Biochemist: The target is a DUF6455 domain-containing protein from Rhodospirillales, possibly just one domain of it, and the binder is an antibody Fv.

Target sequence: MYQMFPSGEAPQSPLMREAMKVHGVDGADVPDGLLRLANARCLKCQDADACFAWLTGKSDAGAYRWFCPNAKLFDGLPKTQKH

Starting heavy and light chains: VH: QVQLVQSGAEVKKPGSSVKVSCKASGGFSSDDEISWVRQAPGQGLEWMGWITLGNGKTNYAQKFQGRVIITADESSNTAYMELNSLKSEDTAVYYCAKIWVDVAETGGRYSTELKMIWGQGTMVTVSS VL: DIVLTQTPLSLPVSLGDQASISCRSSQSLQISKTLNLLHWYLQKPGQSPKLLIYKASNRASGVPDRFSGSGSGTDFTLKISRVEAEDLGVYFCSQFGFKDPMTFGAGTKLELK

Folding the sequences together gives this model.
């Protein structure tokens, strides 16, 4: 399910949008300042190919922790409850 | 300046248990990972497992499954490794290692810098 | 489990020599064109291991530029351009972040002739 971003700040790359879904992060729970920081990191990320491989299941579920500049940011955010 | 300080050497009988502590002087972040690695005399390094501090999630090497318990106390900045049912083959130096990642920027691009520090090691001798 | 095979197991050198150590992985450690989750450590006598190279080719903080890492996929090399006395010890490769469990090579002892 795609998240609403009521504060006007939203992911500016497809990789960031998919990463937030995989992390289970609801954009409504993310302060705008953190979204701006995460956007800046993802838009200029050197490891976009590794991110794509991770998102498509080509590496271990935890592999993002070692290459993703936003790993700590996403890990520290509230997760959506799935039914 | 983070240091990992481990508890002192121990001599144990076969069949007993040992619990080694690992305290971070600079503290732990919730996303830090603490690995435990042992080295038998004159041998290489053998990974035992790790813990992610924020959620307490653990992962153990299959060889140690059922004998090892890795825990952490964030309030005291201390991780623990307990190894049960000790055998003489468990005689080794036991290390903790803190592993984390910092954001790195080079030429206007972002990546990650992997960081790792090791404790001084704890000798555990298992003899009858 | 991913097996890492180091060669040689012992590497006698004179100070000032170039040294080269190989690590071969039983499966590819390559996540992307530029990212390989293979790491190198030095354990000096009587000390705990210290990280030298992470992600195949990146020097850890404080590591001199005479150390360099290269390779991709299954074959990796650590080079020391001019061996100094402080470089003596056992070198390990490891993989982590790619697949659990974390595994290590058997080590290469760099020692004086």
């Amino acid at each position: 399910m795609y998240q609403m971003f009521p504060s006007g700040e939203a992911p500016q790359s497809p990789l960031m949008r998919e990463a937030m879904k995989v992390h289970g992060v609801d954009g409504a729970d993310v302060p705008d300042g953190l979204l701006r920081l995460a956007n800046a990191r993802c838009l200029k990320c050197q490891d976009a190919d590794a991110c794509f491989a991770w998102l498509t299941g080509k590496s271990d579920a935890g592999a993002y922790r070692w290459f993703c500049p936003n790993a700590k940011l996403f890990d520290g955010l509230p997760k959506t409850q799935k039914h | 300046q983070v240091q990992l300080v481990q508890s002192g050497a121990e001599v144990k009988k076969p069949g007993s248990s040992v619990k080694v502590s690992c305290k971070a002087s600079g503290g732990f972040s919730s996303d830090d990972e603490i690995s435990w690695v042992r080295q038998a005399p004159g041998q290489g390094l053998e990974w035992m497992g790790w813990i992610t501090l924020g959620n307490g999630k653990t992962n153990y090497a299959q060889k140690f499954q059922g004998r090892v318990i890795i825990t952490a106390d964030e309030s005291s900045n201390t991780a623990y490794m307990e190894l049960n049912s000790l055998k003489s083959e468990d005689t080794a130096v036991y290390y903790c290692a803190k592993i984390w990642v910092d954001v790195a920027e080079t030429g206007g691009r972002y990546s990650t810098e992997l960081k790792m520090i090791w404790g001084q090691g704890t000798m555990v001798t298992v003899s009858s | 489990d991913i097996v890492l095979t180091q060669t040689p197991l012992s590497l006698p050198v004179s100070l000032g020599d170039q040294a080269s150590i190989s690590c071969r992985s039983s499966q590819s450690l390559q996540i992307s064109k530029t990212l390989n989750l293979l790491h190198w450590y030095l354990q000096k006598p009587g000390q705990s291991p210290k990280l030298l190279i992470y992600k195949a080719s990146n020097r850890a903080s404080g590591v001199p530029d005479r150390f360099s890492g290269s390779g991709s996929g299954t074959d990796f090399t650590l080079k020391i351009s001019r061996v100094e006395a402080e470089d003596l010890g056992v070198y390990f490769c490891s993989q982590f972040g790619f697949k659990d469990p974390m595994t290590f090579g058997a080590g290469t002892k760099l020692e004086l002739k």

Where does the antibody sit?

Structural biologist: Across helices and loops, with the target's R65, W66 and F67 beside a loop running from K44 to D47. Numbering is sequential along each chain. All structures and binding effects here come from computation, and none is measured.

Biochemist: The first candidate has light-chain F to Y at position 96, in CDR-L3, against the target's W66. What happens?

Structural biologist: It is predicted to be harmful. Tyrosine still meets W66, but heavy-chain E33 loses its packing against the target's R65. The added hydroxyl may suit this nonpolar contact poorly.

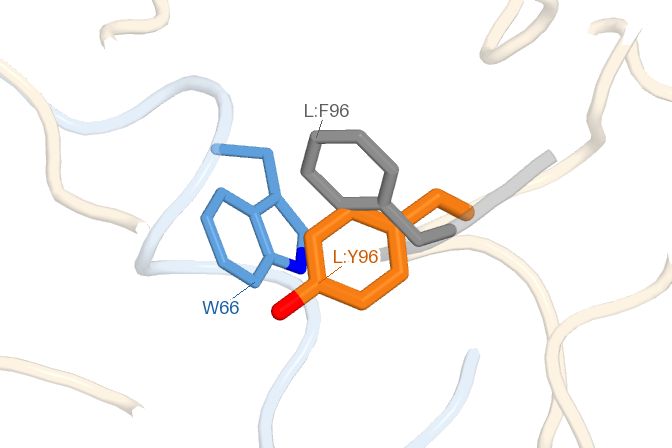
Light-chain F to Y at position 96 beside W66, with the old side chain gray, the new orange and target residues blue. Each close-up shows one of several predicted models, with close polar atoms joined by dashes; some don't hold up in repeat predictions, and the text doesn't count them.

Biochemist: What about heavy-chain T to Y at position 112? This CDR-H3 threonine hydrogen-bonds to the target's W66 backbone and rests against F67 and C68.

Structural biologist: That is computed to be strongly unfavorable, leaving no reliable binding pose. The ring is probably too bulky here.

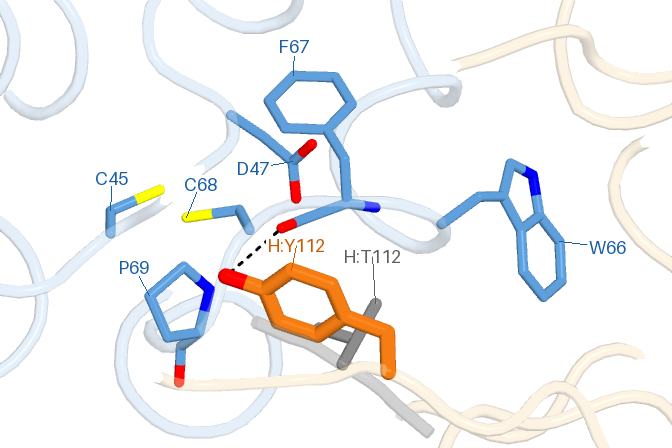
Heavy-chain T to Y at position 112, with target W66, F67 and C68.

Biochemist: Take heavy-chain T to D at position 52, which grazes the target's R65, with light-chain L to V at position 35, which contacts F67.

Structural biologist: The pair is predicted to be harmful, and the complex cannot be placed with confidence. Valine may fall short of F67, but either edit could be responsible.

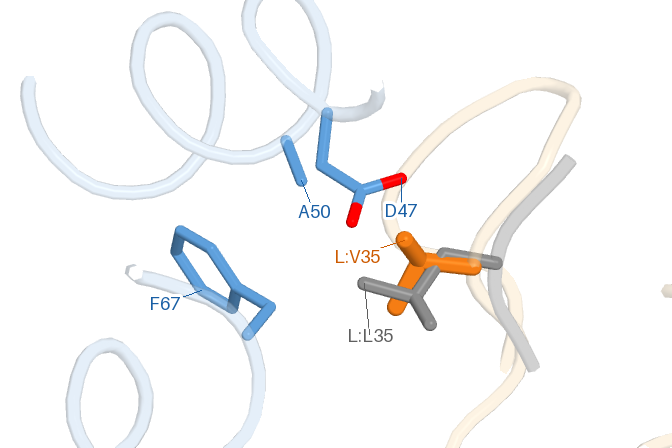
Light-chain L to V at position 35, with target D47, A50 and F67.

Biochemist: And heavy-chain K to E at position 57, a CDR-H2 residue without lasting target contact?

Structural biologist: Reversing that charge is predicted to be harmless, with no gain. Glutamate also stays clear of the target. The parent sequence is still the starting one.

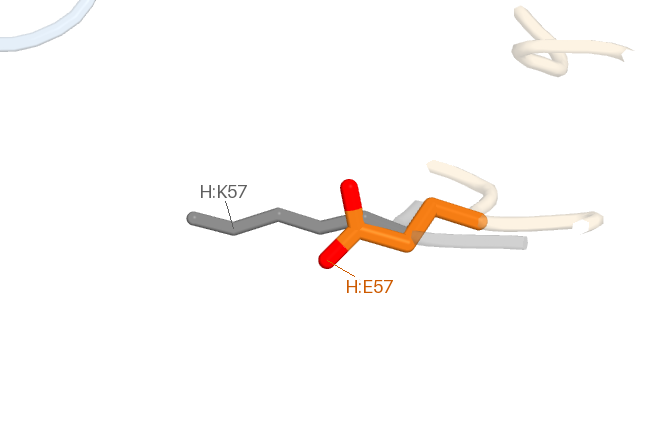
Heavy-chain K to E at position 57, with no target residue close enough to draw.

Biochemist: Suppose we combine heavy-chain S to E at position 111, against the target's Q46, and light-chain K to R at position 55, which just brushes W66.

Structural biologist: This candidate is computed to be very unfavorable and has no dependable pose. Glutamate might be repelled by the target's nearby D47, though the edits are not separated.

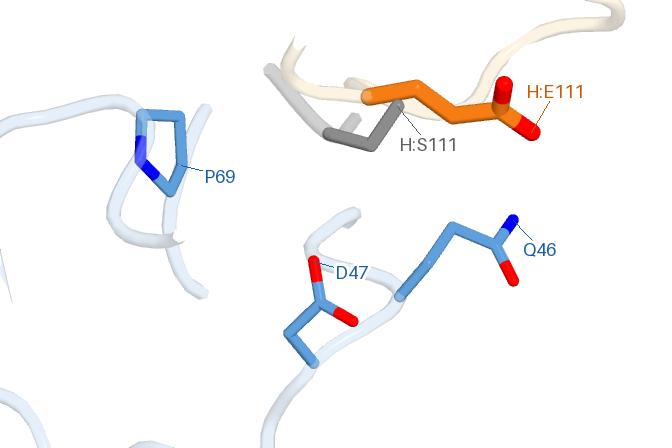
Heavy-chain S to E at position 111, with target Q46, D47 and P69.

Biochemist: How does light-chain L to R at position 35 fare, replacing the CDR-L1 leucine beside the target's F67?

Structural biologist: It is predicted to be helpful and becomes the parent sequence. Arginine trades F67 for a hydrogen bond to the target's Q46 and a salt bridge to D47, while light-chain F98 gains contact with the target from K58 to D60. Reaching that acidic loop with a long, positive side chain probably contributes.

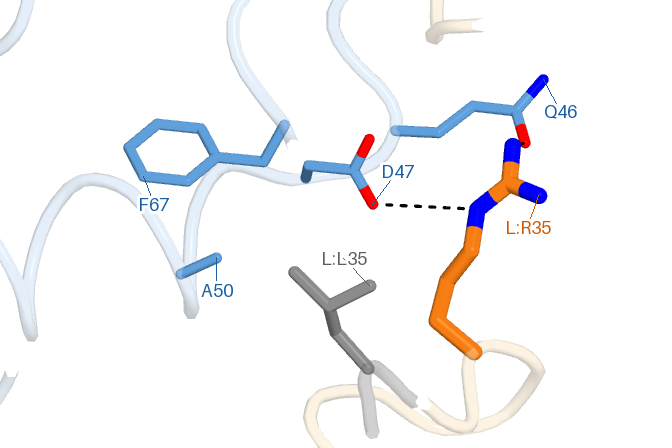
Light-chain L to R at position 35, with target Q46, D47 and F67.

Biochemist: Now heavy-chain E to Y at position 33, heavy-chain R to Y at position 109, and light-chain R to L at position 35. On the target, E33 salt-bridges R65 and touches W66, R109 lies along K44 and Q46 with backbone hydrogen bonds to K44 and C45, and R35 pairs with D47.

Structural biologist: Together they are computed to be favorable, and all carry forward. Y33 meets W66, Y109 covers K44 and Q46, and L35 returns to F67. Light-chain S32 gains a hydrogen bond to the target's D49, while light-chain F98 loses its recent contacts. Aromatic packing may outweigh the lost salt bridges, but no single edit can be credited.

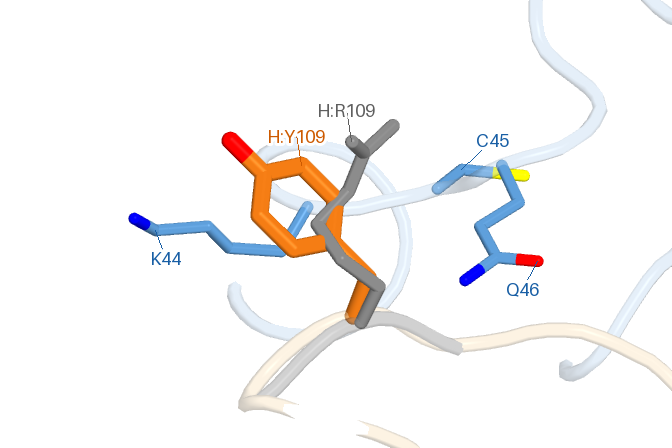
Heavy-chain R to Y at position 109, with target K44, C45 and Q46.

Biochemist: From there, what of heavy-chain Y to A at position 109 and S to H at position 111? Both old residues touch the target's Q46, and the tyrosine also reaches K44.

Structural biologist: The prediction is that they are harmful. Both replacements keep Q46, but alanine misses K44, which may account for some of the decline.

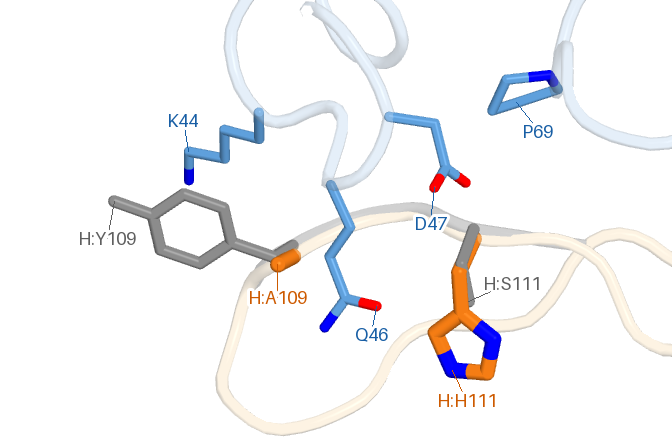
Heavy-chain Y to A at position 109 and S to H at position 111, with target K44 and Q46.

Biochemist: Consider heavy-chain D to E at position 31 and Y to R at position 110. D31 touches the target's K72, near the like-charged D75. Y110 nestles against A40, R41, K44 and P69, bonding backbone to backbone with K44 and Q46.

Structural biologist: These are predicted to be severely harmful, and no trustworthy pose emerges. Arginine beside the positive R41 and K44 is a plausible cause, although E31 may share the blame.

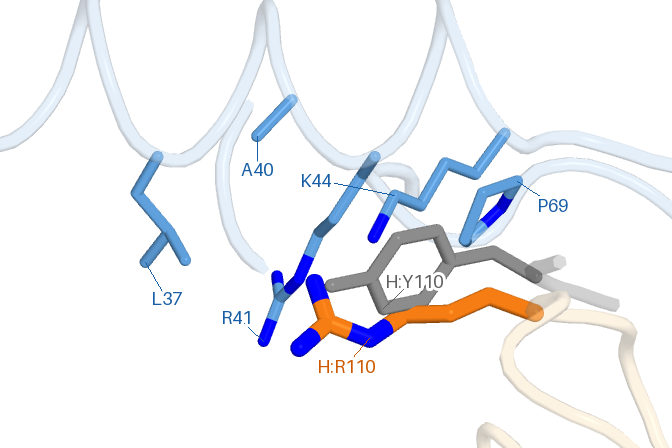
Heavy-chain Y to R at position 110, with target R41, K44 and P69.

Biochemist: What about heavy-chain T to D at position 112? Here the threonine bonds to the target's W66 backbone and contacts F67, C68 and P69.

Structural biologist: It is computed to be highly unfavorable. Aspartate hydrogen-bonds to the F67 and C68 backbone instead, and loses P69. Burying a charge is probably costly, so this spot seems to want something both small and neutral.

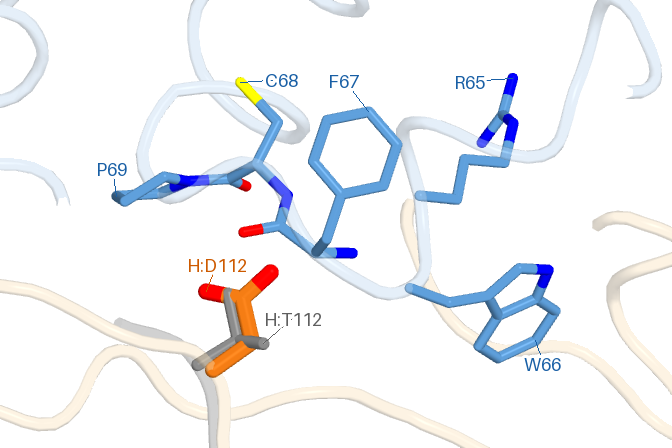
Heavy-chain T to D at position 112, with target W66, F67, C68 and P69.

Biochemist: Another candidate has heavy-chain Y to H at position 110, in that hollow by the target's R41, plus light-chain K to L at position 33 and T to N at position 34. K33 skims the target's D49, and T34 hydrogen-bonds to it.

Structural biologist: The set is predicted to be very harmful. Histidine keeps the backbone bonds but loses A40, while L33 and N34 only graze D49. The smaller ring and the lost D49 bonds could both matter.

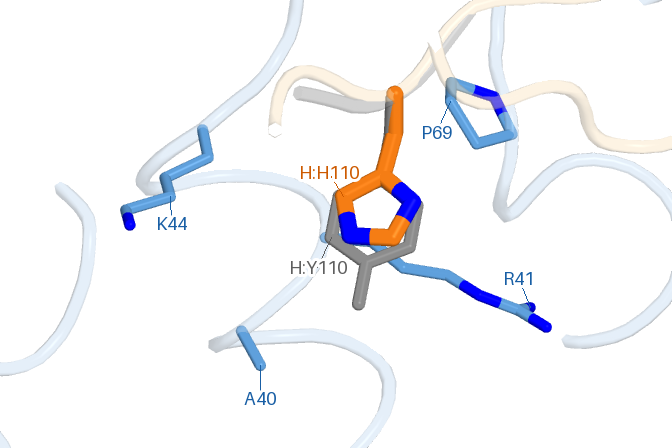
Heavy-chain Y to H at position 110, with target A40, R41, K44 and P69.

Biochemist: And heavy-chain V to T at position 101 with light-chain F to E at position 98? V101 touches the target's W66 and bonds to K72 through its backbone. F98 has only slight contact with D60.

Structural biologist: This pair is computed to be favorable and joins the parent sequence. T101 keeps the K72 bond but loses W66. E98 lies against the target's G62 and salt-bridges R65, which heavy-chain position 33 no longer pairs with. That is a likely reason, though neither edit appears alone.

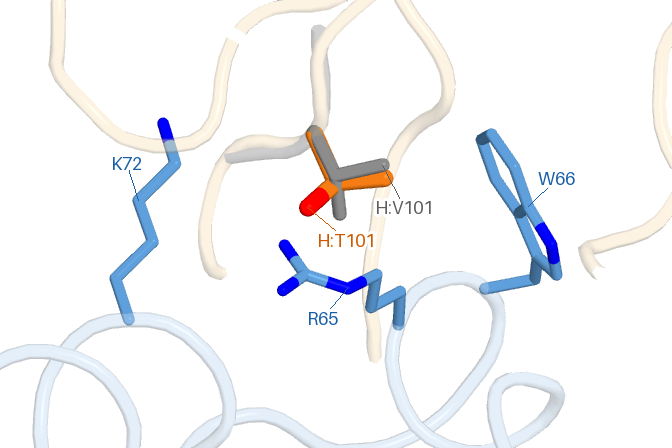
Heavy-chain V to T at position 101, with target R65, W66 and K72.

Biochemist: What does heavy-chain Y to N at position 109 do, where the ring spans the target's K44 and Q46?

Structural biologist: It is predicted to be harmful, despite some contacts gained elsewhere. Like alanine, asparagine keeps Q46 and loses K44, suggesting that this position needs reach.

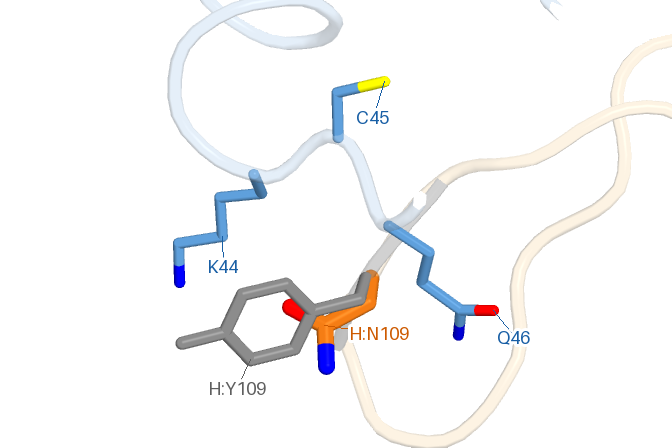
Heavy-chain Y to N at position 109, with target K44, C45 and Q46.

Biochemist: Take heavy-chain T to P at position 58, with light-chain K to Y at position 55 and D to N at position 100. Only K55 steadily engages the target, now hydrogen-bonding to the W66 backbone.

Structural biologist: The combination is predicted to be harmless but no better, so it is not kept. Tyrosine preserves that bond and leans on W66, while heavy-chain S111 loses the target's Q46. P58 and N100 make no stable contact.

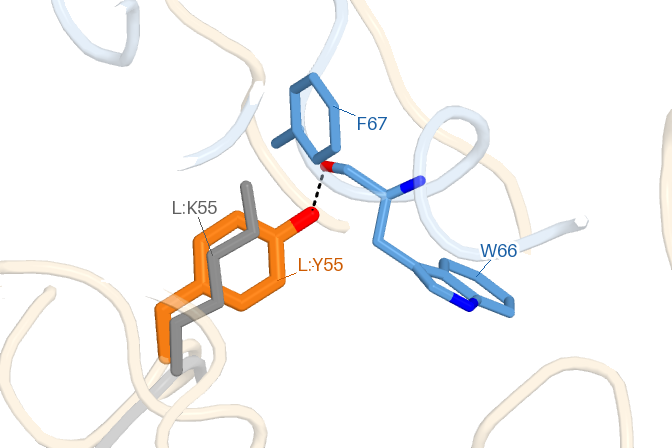
Light-chain K to Y at position 55, with target W66 and F67.

Biochemist: And just light-chain K to Y at position 55, the residue bonded to the target's W66, with D to N at the noncontacting position 100?

Structural biologist: They are computed to be neutral. Y55 retains the bond and N100 brushes the target's D60. Either hydrogen-bond donor seems adequate at position 55.

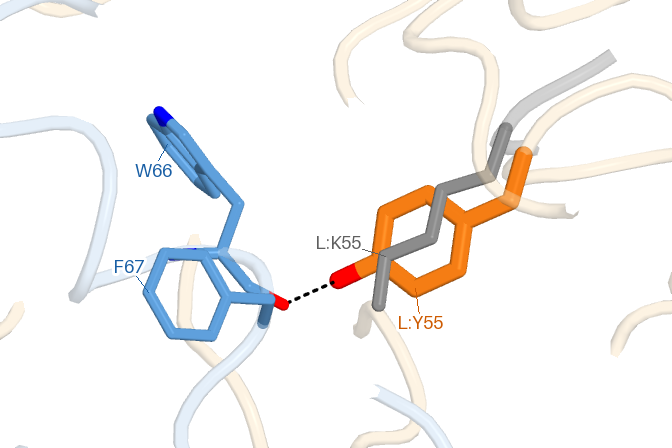
Light-chain K to Y at position 55, beside target W66 and F67.

Biochemist: What about heavy-chain K to E at position 57 and T to P at position 58, neither in steady contact?

Structural biologist: Both together are predicted to be harmless, without benefit. They remain off the interface, presumably explaining the tolerance.

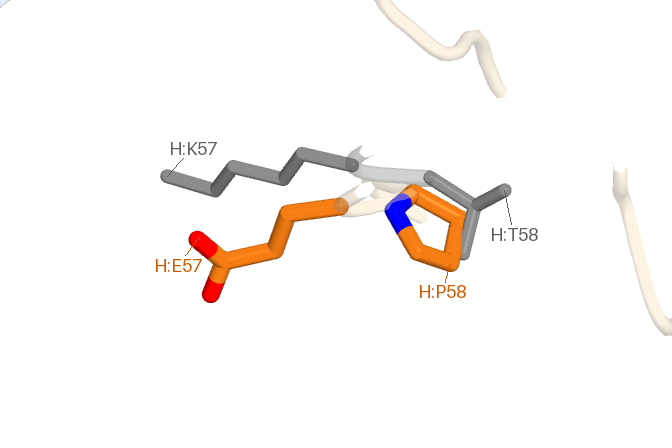
Heavy-chain K to E at position 57 and T to P at position 58, with no target residue in range.

Biochemist: And light-chain D to N at position 100 alone, where aspartate has no persistent target partner?

Structural biologist: It is computed to be neutral. Asparagine finds no steady partner either, and although light-chain T34 regains hydrogen bonds to the target's D49, the parent sequence stands.

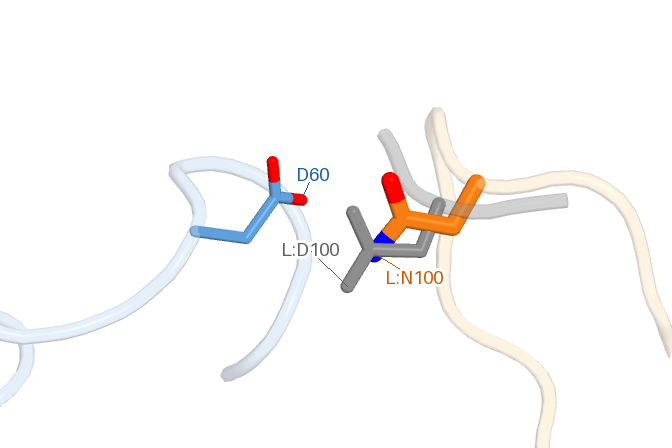
Light-chain D to N at position 100, with target D60.

Biochemist: Which design comes out best overall?

Structural biologist: The one with heavy-chain Y33, T101 and Y109 and light-chain E98. It is computed to be far more favorable than the start, with a confidently modelled interface.

Final sequence: VH: QVQLVQSGAEVKKPGSSVKVSCKASGGFSSDDYISWVRQAPGQGLEWMGWITLGNGKTNYAQKFQGRVIITADESSNTAYMELNSLKSEDTAVYYCAKIWTDVAETGGYYSTELKMIWGQGTMVTVSS VL: DIVLTQTPLSLPVSLGDQASISCRSSQSLQISKTLNLLHWYLQKPGQSPKLLIYKASNRASGVPDRFSGSGSGTDFTLKISRVEAEDLGVYFCSQFGEKDPMTFGAGTKLELK

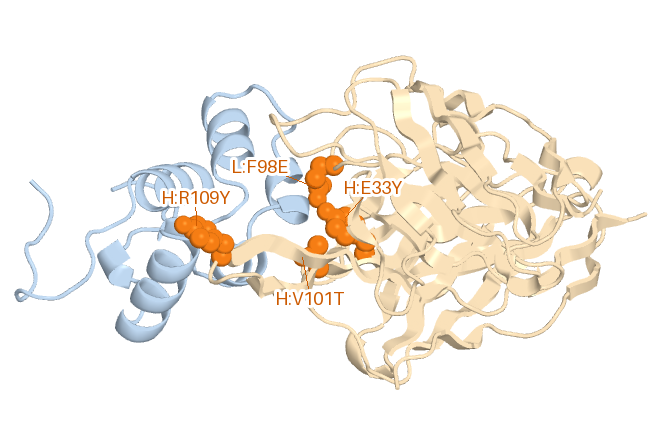
The final complex, with the target pale blue, the binder pale orange and side chains that differ from the start as orange spheres.

Biochemist: So what does this target want from a binder?

Structural biologist: The predictions favor surrounding the target's W66 with aromatic and aliphatic side chains: heavy-chain Y33, W50, I99 and L114, and light-chain L37 and F96. CDR-H3 carries much of the rest, with a long side chain such as tyrosine at 109 reaching K44, tyrosine at 110 against R41 and P69, and small, neutral threonine at 112.

At the edges, they favor an acidic partner for the target's R65, supplied by light-chain E98, and either leucine for F67 or arginine for D47 at light-chain position 35. They argue against bulk or negative charge at heavy-chain 112, short side chains at heavy-chain 109 and a hydroxyl at light-chain 96. Replacing heavy-chain Y110 or S111 also looks risky, though that evidence comes only from combined edits.